# Side-chain changes in a minibinder against an ABM domain protein

The surface covered by the binder ran along a helical stretch of the target, an ABM domain-containing protein from Pseudomonadota, and onto the neighbouring loop and strands. It combined hydrophobic side chains with many acidic and polar ones.

Target sequence: MSQPIKLVAMMDLKTDAWPNIAAAVEQCVTLSRQEPGNMSYTVNKDLDKADRIVFIECWANEAAIDEHNSTAHFQNLIKTVEPYLREPMQLLKLSEITTF

Starting minibinder, 94 residues: MSPEERARELAGRLKRALDGGRQEEFYRTSNYLLEAMLANDDPAEMAELAEGAVRDLVAHLPDASPRFQRRIEFAEFVLRSIVARLRRRAEALQ

Structure prediction before any mutation:
């Protein structure tokens, strides 16, 4: 039985990027939360680094991520944010450590 | 241009941008390729195209600059998801 998979996507944005991307971010958050395989999906401001936003996501399994990456709202988000990134996005794909 | 021809053209552009180290062109082309592959009616053929692109990306990772590696790794992450989806669609059509 597969464990849930967590994604952390860090986007360092150019100055004043937010007004240009906010609608695409809101759409992606809203629609991603409606996907059957999504367990949670948030976008967060990094309190210690101005202009960094961080997506924190939990998906039921790999197939759920595959479906998400094929959605129009994911593709639109990536296309919309790309010109506003200072650096290429950093992505972590994580499995929770539960054996203690 | 047919959807198949467009996908093949974009895959060729992606490889050329990758080989040339043209990071901005690579970023944009990968997004267009994703759209084209998902719009195509032949999922088995598109899966093979995507698998070829993944192989090209992996081959470049050891020699790419750290900044370019992050872009390549993200493209690989998305393309592997697309391969998986296309393969499932192809099996469902059998």

At the start, binder helix 4 made most of the contacts, from target Glu87 and Pro88 at one end to target Asp66 and Glu67 at the other. Binder helix 2 lay against target Gln75, Lys79 and Glu82. Each candidate was built on the best design so far, called the template, and compared with it; all changes were in the binder. All structures and binding outcomes were computed, and none was tested by experiment.

## Candidate 1: F74W

The F74W change was predicted to hurt binding. Binder Phe74, on helix 4, had rested against the target's own Phe74, Ile78 and Met89. With tryptophan, the binder could not be placed reliably, perhaps because the larger ring fitted this hydrophobic patch poorly. The starting design remained the template.

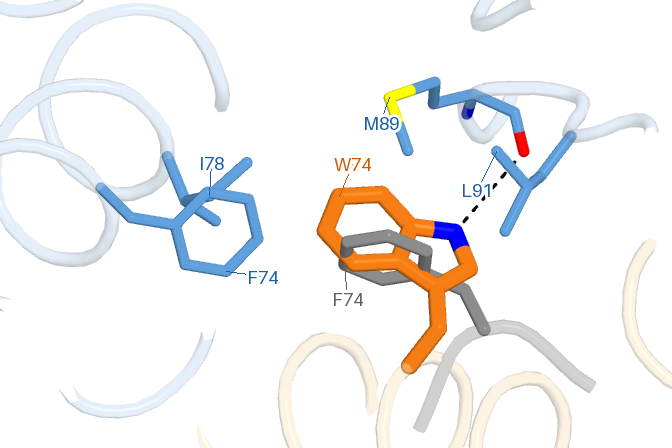
F74W beside target Phe74, Ile78, Met89 and Leu91, with the old side chain in gray, the new one in orange and target residues in blue. Only one of the repeated predictions is pictured each time, with dashes for its possible hydrogen bonds; the text counts only contacts that most of the models share.

## Candidate 2: R67F, F77Y and R88P

Together, R67F, F77Y and R88P reduced predicted target engagement. On binder helix 4, Arg67 and Arg88 had formed salt bridges with target Glu87 and Glu67 respectively, while Phe77 had packed against target Ile65, Asn69 and Leu91. No dependable complex emerged, and the set was dropped. Lost charges, an added hydroxyl or a helix-disrupting proline could each have been responsible.

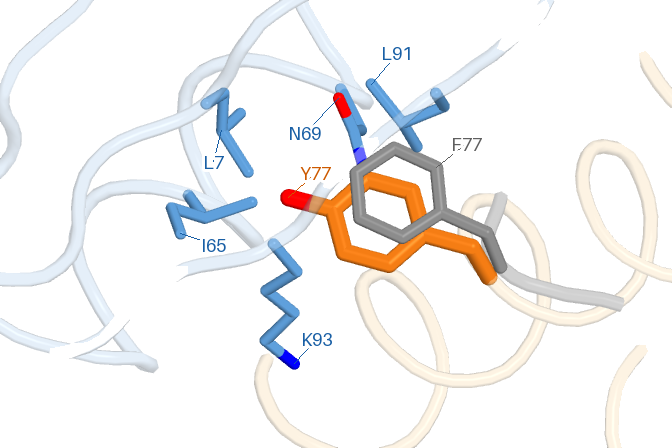
F77Y, overlaid on the template's pose, near target Leu7, Ile65, Asn69 and Leu91.

## Candidate 3: E35Y

For E35Y, the computed binding outlook was negative. Binder Glu35, on helix 2, had formed a salt bridge with target Lys79, which an uncharged tyrosine could not reproduce. The binder's placement became uncertain, and glutamate stayed.

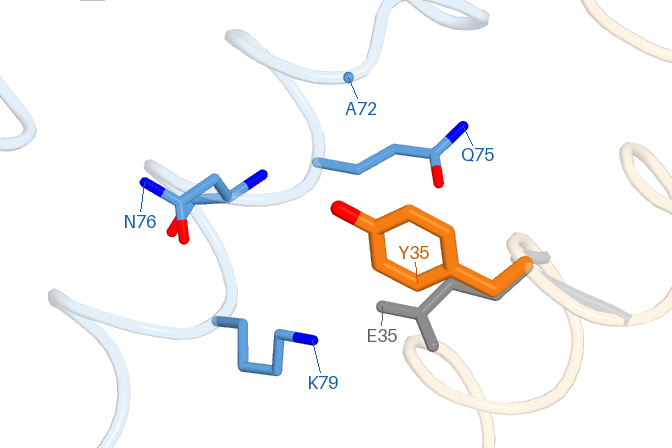
E35Y, overlaid on the template's pose, near target Gln75, Asn76 and Lys79.

## Candidate 4: Y27G

With Y27G, the design was predicted to bind better than the template. Binder Tyr27, on helix 2, had pressed against target Glu82, which glycine only grazed. Binder Arg67 also stopped packing against target Glu87. Lost contacts alone did not explain the gain, though the bulky ring may have crowded this spot. Y27G was carried forward.

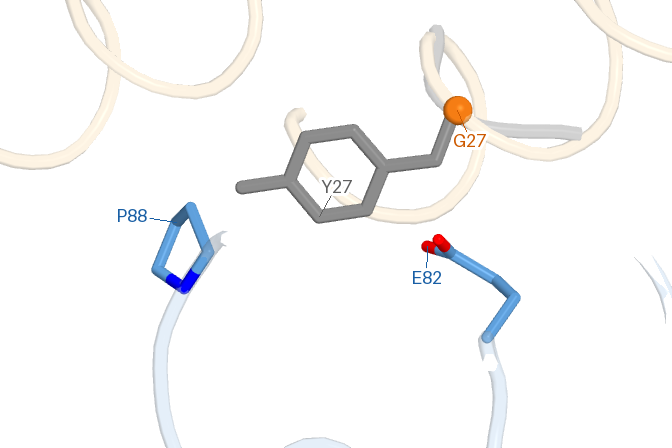
Y27G beside target Glu82 and Pro88.

## Candidate 5: E35K

The E35K change was predicted to hurt binding severely. It replaced the acidic partner of target Lys79 with another positive charge, and no reliable binding arrangement was found. Together with E35Y, this suggested that the salt bridge mattered, so binder Glu35 was retained.

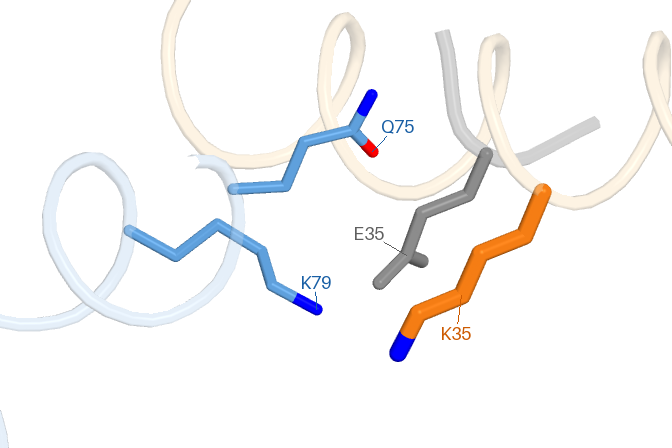
E35K, overlaid on the template's pose, near target Gln75 and Lys79.

## Candidate 6: A84R

A84R improved modelled target engagement. Binder Ala84, on helix 4, had scarcely reached target Asp66, whereas arginine packed against target Glu62 and Asp66 and formed salt bridges with them. That attraction probably outweighed the nearby positive charge of target Lys93. Elsewhere, binder Arg88 gained a salt bridge to target Asp66, binder Arg67 regained its packing against target Glu87, and binder Ile82 left target Ser70. This candidate became the template.

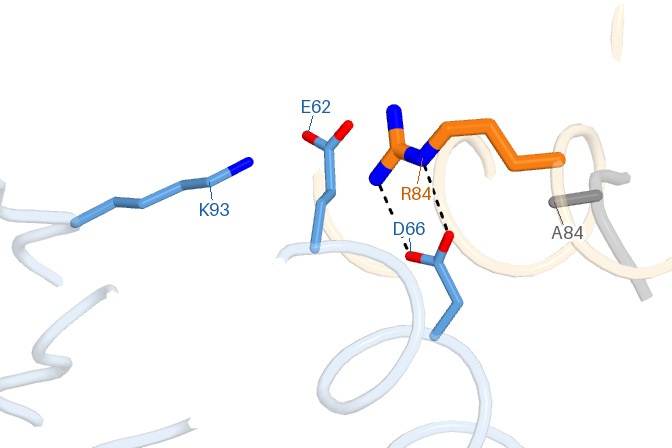
A84R beside target Glu62, Asp66 and Lys93.

## Candidate 7: R71Y, V78L and S81T

For R71Y, V78L and S81T together, the predicted binding outlook was strongly negative. On helix 4, binder Arg71 had paired with target Glu82 and leaned on Pro88, binder Val78 had touched target Phe74, and binder Ser81 had hydrogen-bonded to target Asp66 and Asn69. The candidate had no convincing placement and was discarded, with no single change identifiable as the cause.

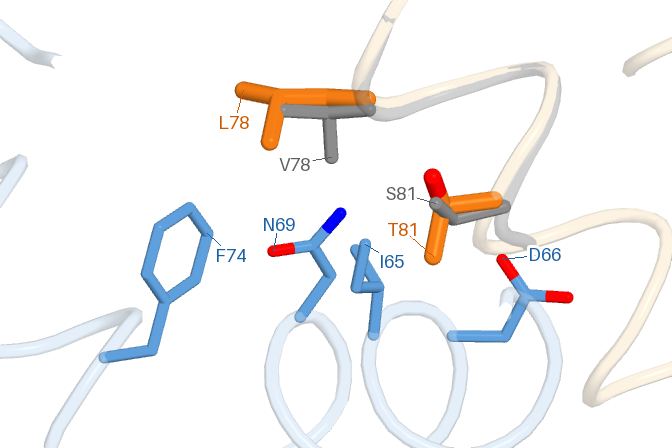
S81T and V78L, overlaid on the template's pose, near target Ile65, Asp66, Asn69 and Phe74.

## Candidate 8: R84H

With R84H, the design was expected to bind far more poorly than the template, and its position on the target was unresolved. Histidine, shorter than arginine and mostly uncharged, probably could not sustain the salt bridges to target Glu62 and Asp66. Binder Arg84 stayed.

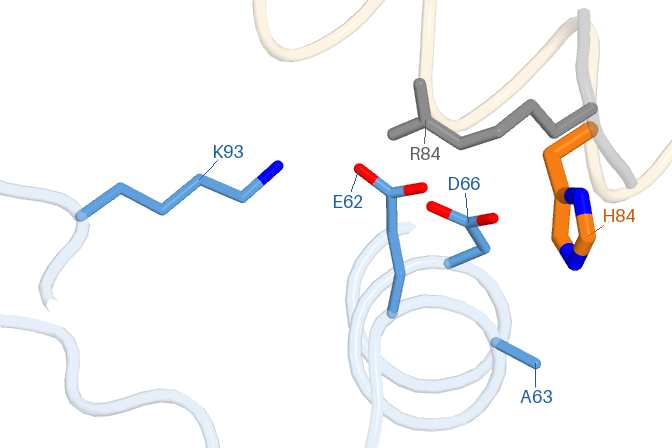
R84H, overlaid on the template's pose, near target Glu62, Ala63, Asp66 and Lys93.

## Candidate 9: F74V

The F74V change was predicted to hurt binding badly. In this template, binder Phe74 packed against target Ile78 and Met89; valine gave no trustworthy complex. Hydrophobicity without the ring's reach and shape seemed insufficient, and the change was dropped.

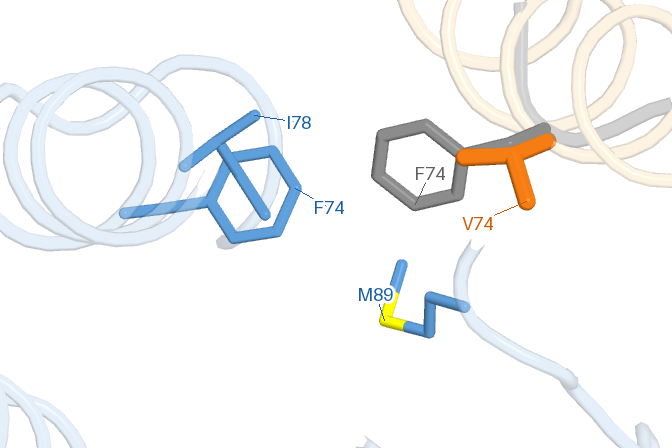
F74V beside target Phe74, Ile78 and Met89.

## Candidate 10: S81H

S81H sharply reduced predicted target engagement. Binder Ser81 had nestled against target Asp66 and Asn69, hydrogen-bonding to each. A histidine ring was probably too large for so close an approach, and the binder could no longer be positioned with confidence. Serine was kept.

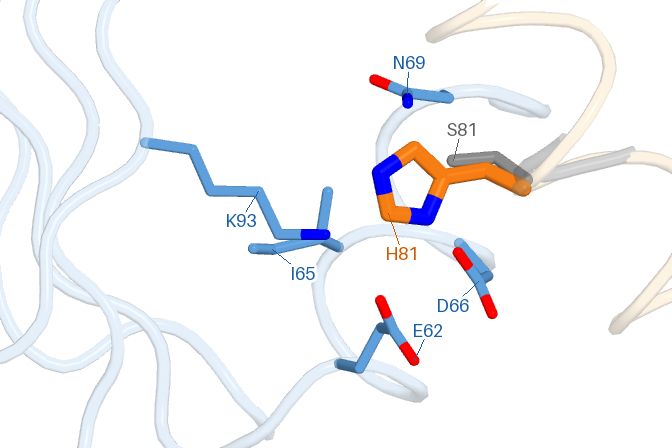
S81H, overlaid on the template's pose, near target Glu62, Ile65, Asp66 and Asn69.

## Candidate 11: F74W

For F74W on the updated template, the computed binding outlook was strongly negative. This time a complex formed, in which tryptophan kept target Met89, lost Ile78 and reached target Phe74 and Leu91. Binder Asn31 also met target Ile78, and binder Ile82 met target Asn69 and Ser70. The added contacts did not explain the decline, though the rearrangement might have reflected a poorer fit. The template was unchanged.

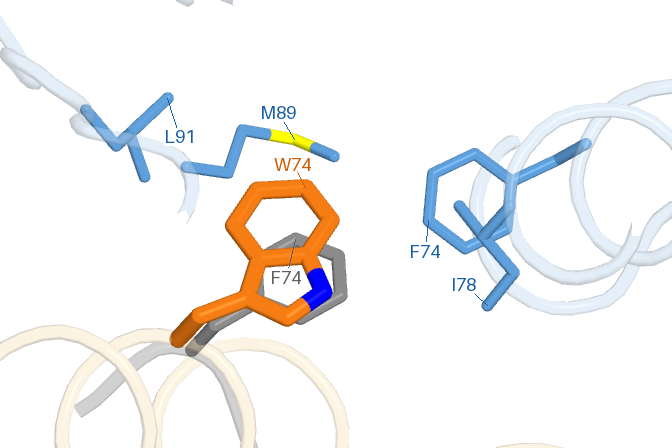
F74W beside target Phe74, Ile78, Met89 and Leu91.

## Candidate 12: R85V

With R85V, the design was predicted to bind far better than the template. Binder Arg85, on helix 4, had formed a salt bridge with target Glu67 and touched Ser70. Valine instead packed against target Asp66 and Ser70, and binder Ile82 returned to target Ser70. Binder Arg67 and Arg70 lost packing against target Glu87 and Gln90 respectively, while binder Arg84 was no longer close to target Lys93.

A compact side chain may have let the helices settle together more comfortably, even at the cost of a salt bridge. R85V was carried forward.

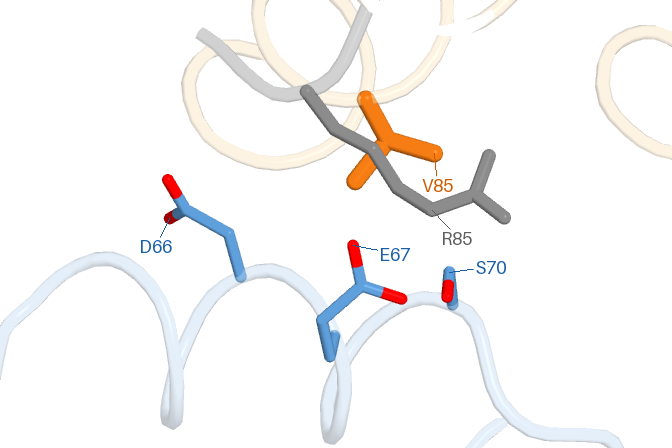
R85V beside target Asp66, Glu67 and Ser70.

## Candidate 13: L34S

The L34S change was predicted to help binding. Binder Leu34, on helix 2, had packed against target Gln75, which serine hardly reached, and binder Ile82 again lost target Ser70. The contacts offered no clear explanation, although a small polar residue may have suited the neighbouring glutamine better. Ser34 joined the template.

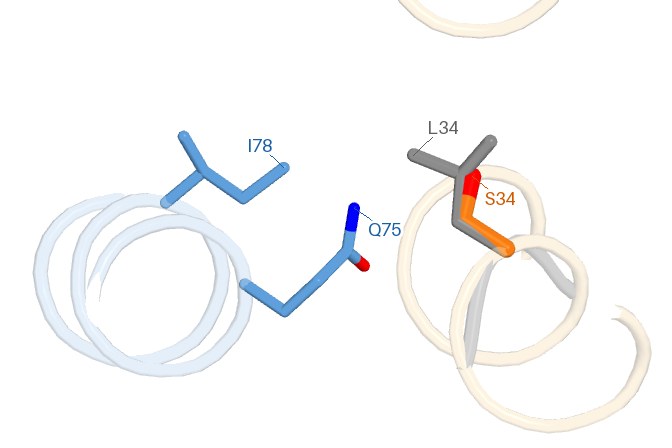
L34S beside target Gln75 and Ile78.

## Candidate 14: G27A

G27A left modelled target engagement comparable to the template's. Alanine restored packing against target Glu82 without evident benefit or cost, suggesting that binder position 27 accommodated a methyl group more easily than the original ring. The template kept glycine.

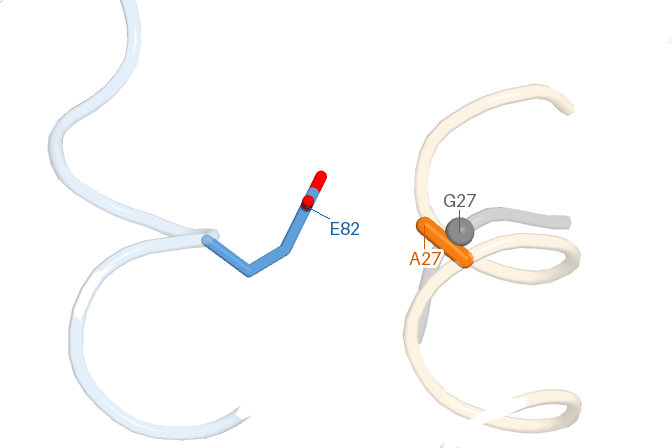
G27A beside target Glu82.

## Candidate 15: G27A, Y32D and R71M

For G27A, Y32D and R71M together, the predicted binding outlook was positive. Binder Ala27 packed against target Glu82. Also on helix 2, binder Tyr32 had leaned on target Lys79, which aspartate only brushed. Binder Met71 kept the contact with target Pro88 but gave up arginine's salt bridge to Glu82. Binder Asn31 lost its contact with target Ile78, and binder Arg67 its hydrogen bond to the backbone of target Arg86.

Aspartate may have complemented the lysine at a distance, and methionine may have suited the nonpolar proline ring. G27A alone had been neutral, but neither other change was isolated, so the credit could not be divided. All three were carried forward.

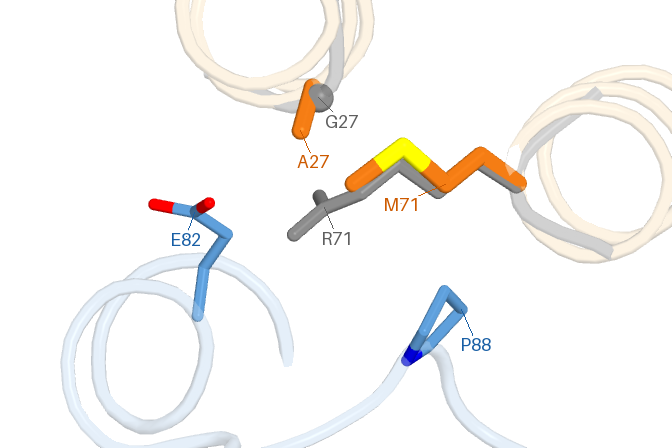
R71M and G27A beside target Glu82 and Pro88.

## Candidate 16: R70A

With R70A, predicted binding was on par with the template. Alanine at this helix 4 position still touched target Pro88 but lost the salt bridge to Glu87 and the packing against Gln90. Binder Arg67 regained its hydrogen bond to the target Arg86 backbone, possibly compensating. The change was not adopted.

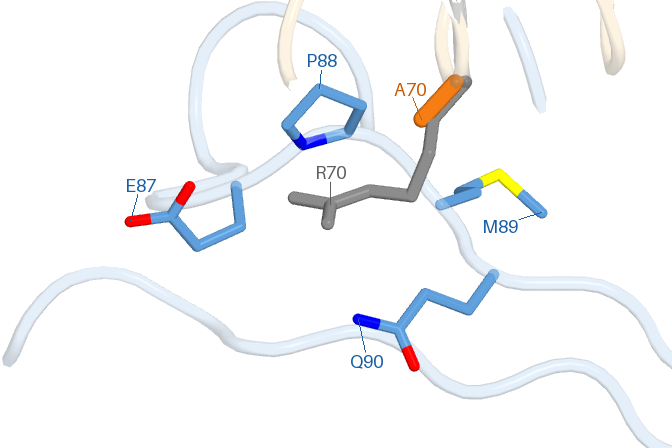
R70A beside target Glu87, Pro88, Met89 and Gln90.

## Candidate 17: F74G

The F74G change was predicted to hurt binding. Glycine made no consistent contact where the ring had met target Ile78 and Met89, presumably leaving that patch uncovered. Binder Arg67 recovered its hydrogen bond to the target Arg86 backbone, but this was apparently not enough. Phenylalanine stayed.

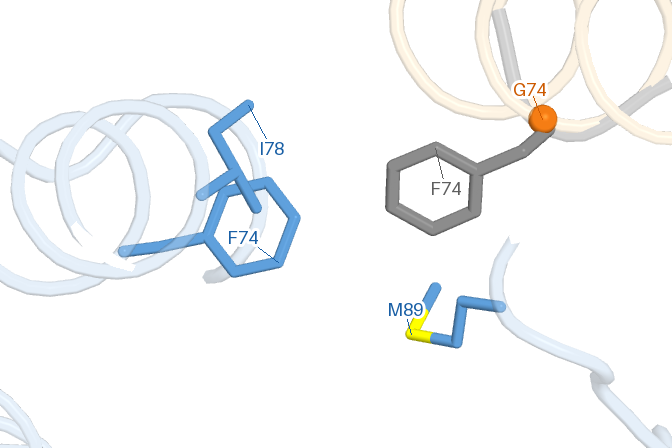
F74G beside target Phe74, Ile78 and Met89.

## Candidate 18: E24R

E24R left computed target engagement about the same. Binder Glu24, on helix 2, had only skimmed target Glu82, while arginine lay near the like charge of target Lys14. Binder Arg67 again hydrogen-bonded to the target Arg86 backbone. Position 24 seemed too peripheral for the charge reversal to matter much, and the template was retained.

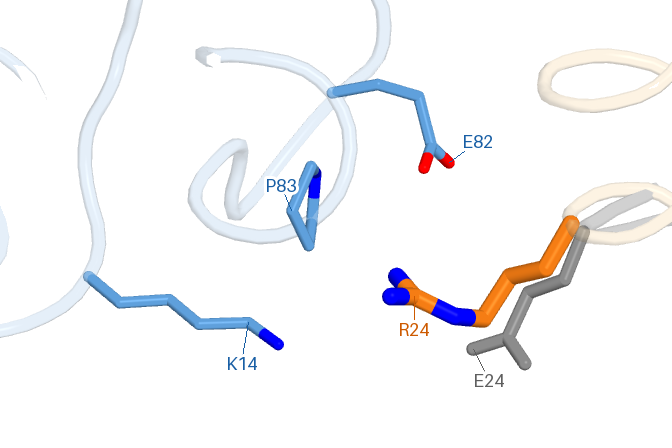
E24R beside target Lys14, Glu82 and Pro83.

## Candidate 19: S81D

For S81D, the predicted binding outlook was strongly negative, and no reliable complex was obtained. Aspartate removed the hydroxyl of binder Ser81, which had hydrogen-bonded to target Asp66 and Asn69, and its charge probably repelled Asp66. The change was rejected.

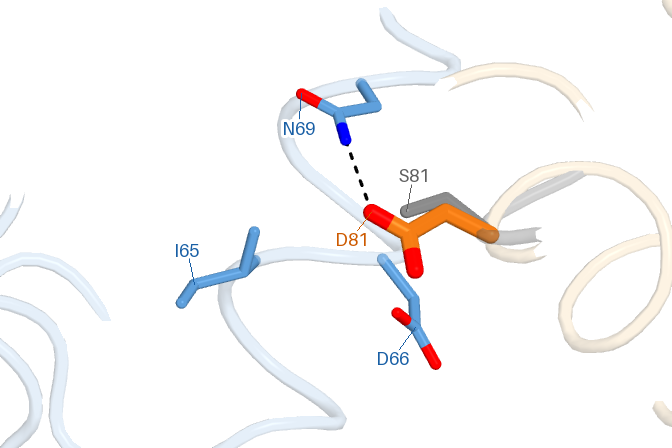
S81D, overlaid on the template's pose, near target Ile65, Asp66 and Asn69.

## The final design

Candidate 15 was the best overall, with a confidently modelled interface and far better predicted binding than the start. Its net changes were Y27A, Y32D, L34S, R71M, A84R and R85V.

Final sequence: MSPEERARELAGRLKRALDGGRQEEFARTSNDLSEAMLANDDPAEMAELAEGAVRDLVAHLPDASPRFQRMIEFAEFVLRSIVRVLRRRAEALQ

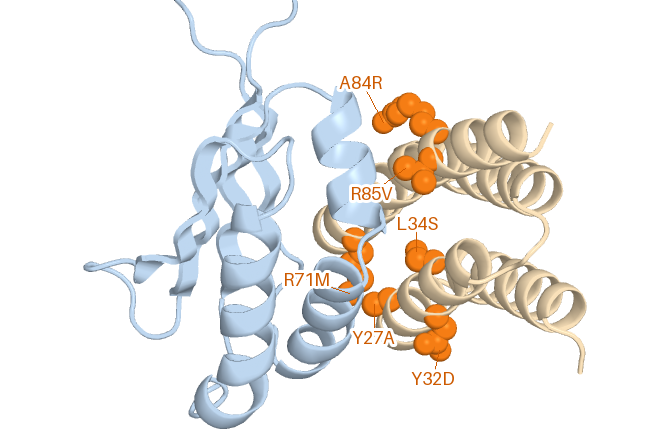
The whole final complex, with the target in pale blue, the binder in pale orange and side chains that differ from the start as orange spheres.

## What this target wanted from a binder

The predictions favored an interface carried by binder helix 4: phenylalanine at 74 against target Ile78 and Met89, a small hydrogen-bonding serine at 81 against target Asp66 and Asn69, a long, positive arginine at 84 for target Glu62 and Asp66, and a compact valine at 85 beside target Ser70. Binder Met71, Phe77 and Val78 added packing, and binder Arg67 and Arg88 added salt bridges, but these positions were changed only in groups, so their individual worth remained uncertain.

On binder helix 2, the predictions favored an acid at 35 facing target Lys79 and small side chains at 27 and 34. Charge pairing depended on location: it appeared valuable at binder positions 35 and 84, dispensable at 70 and less useful than compact packing at 85. The changes to avoid, by these predictions, were enlarging or shrinking binder Phe74, putting bulk or negative charge at 81, removing the charge at 35 or 84, and placing a large ring at 27.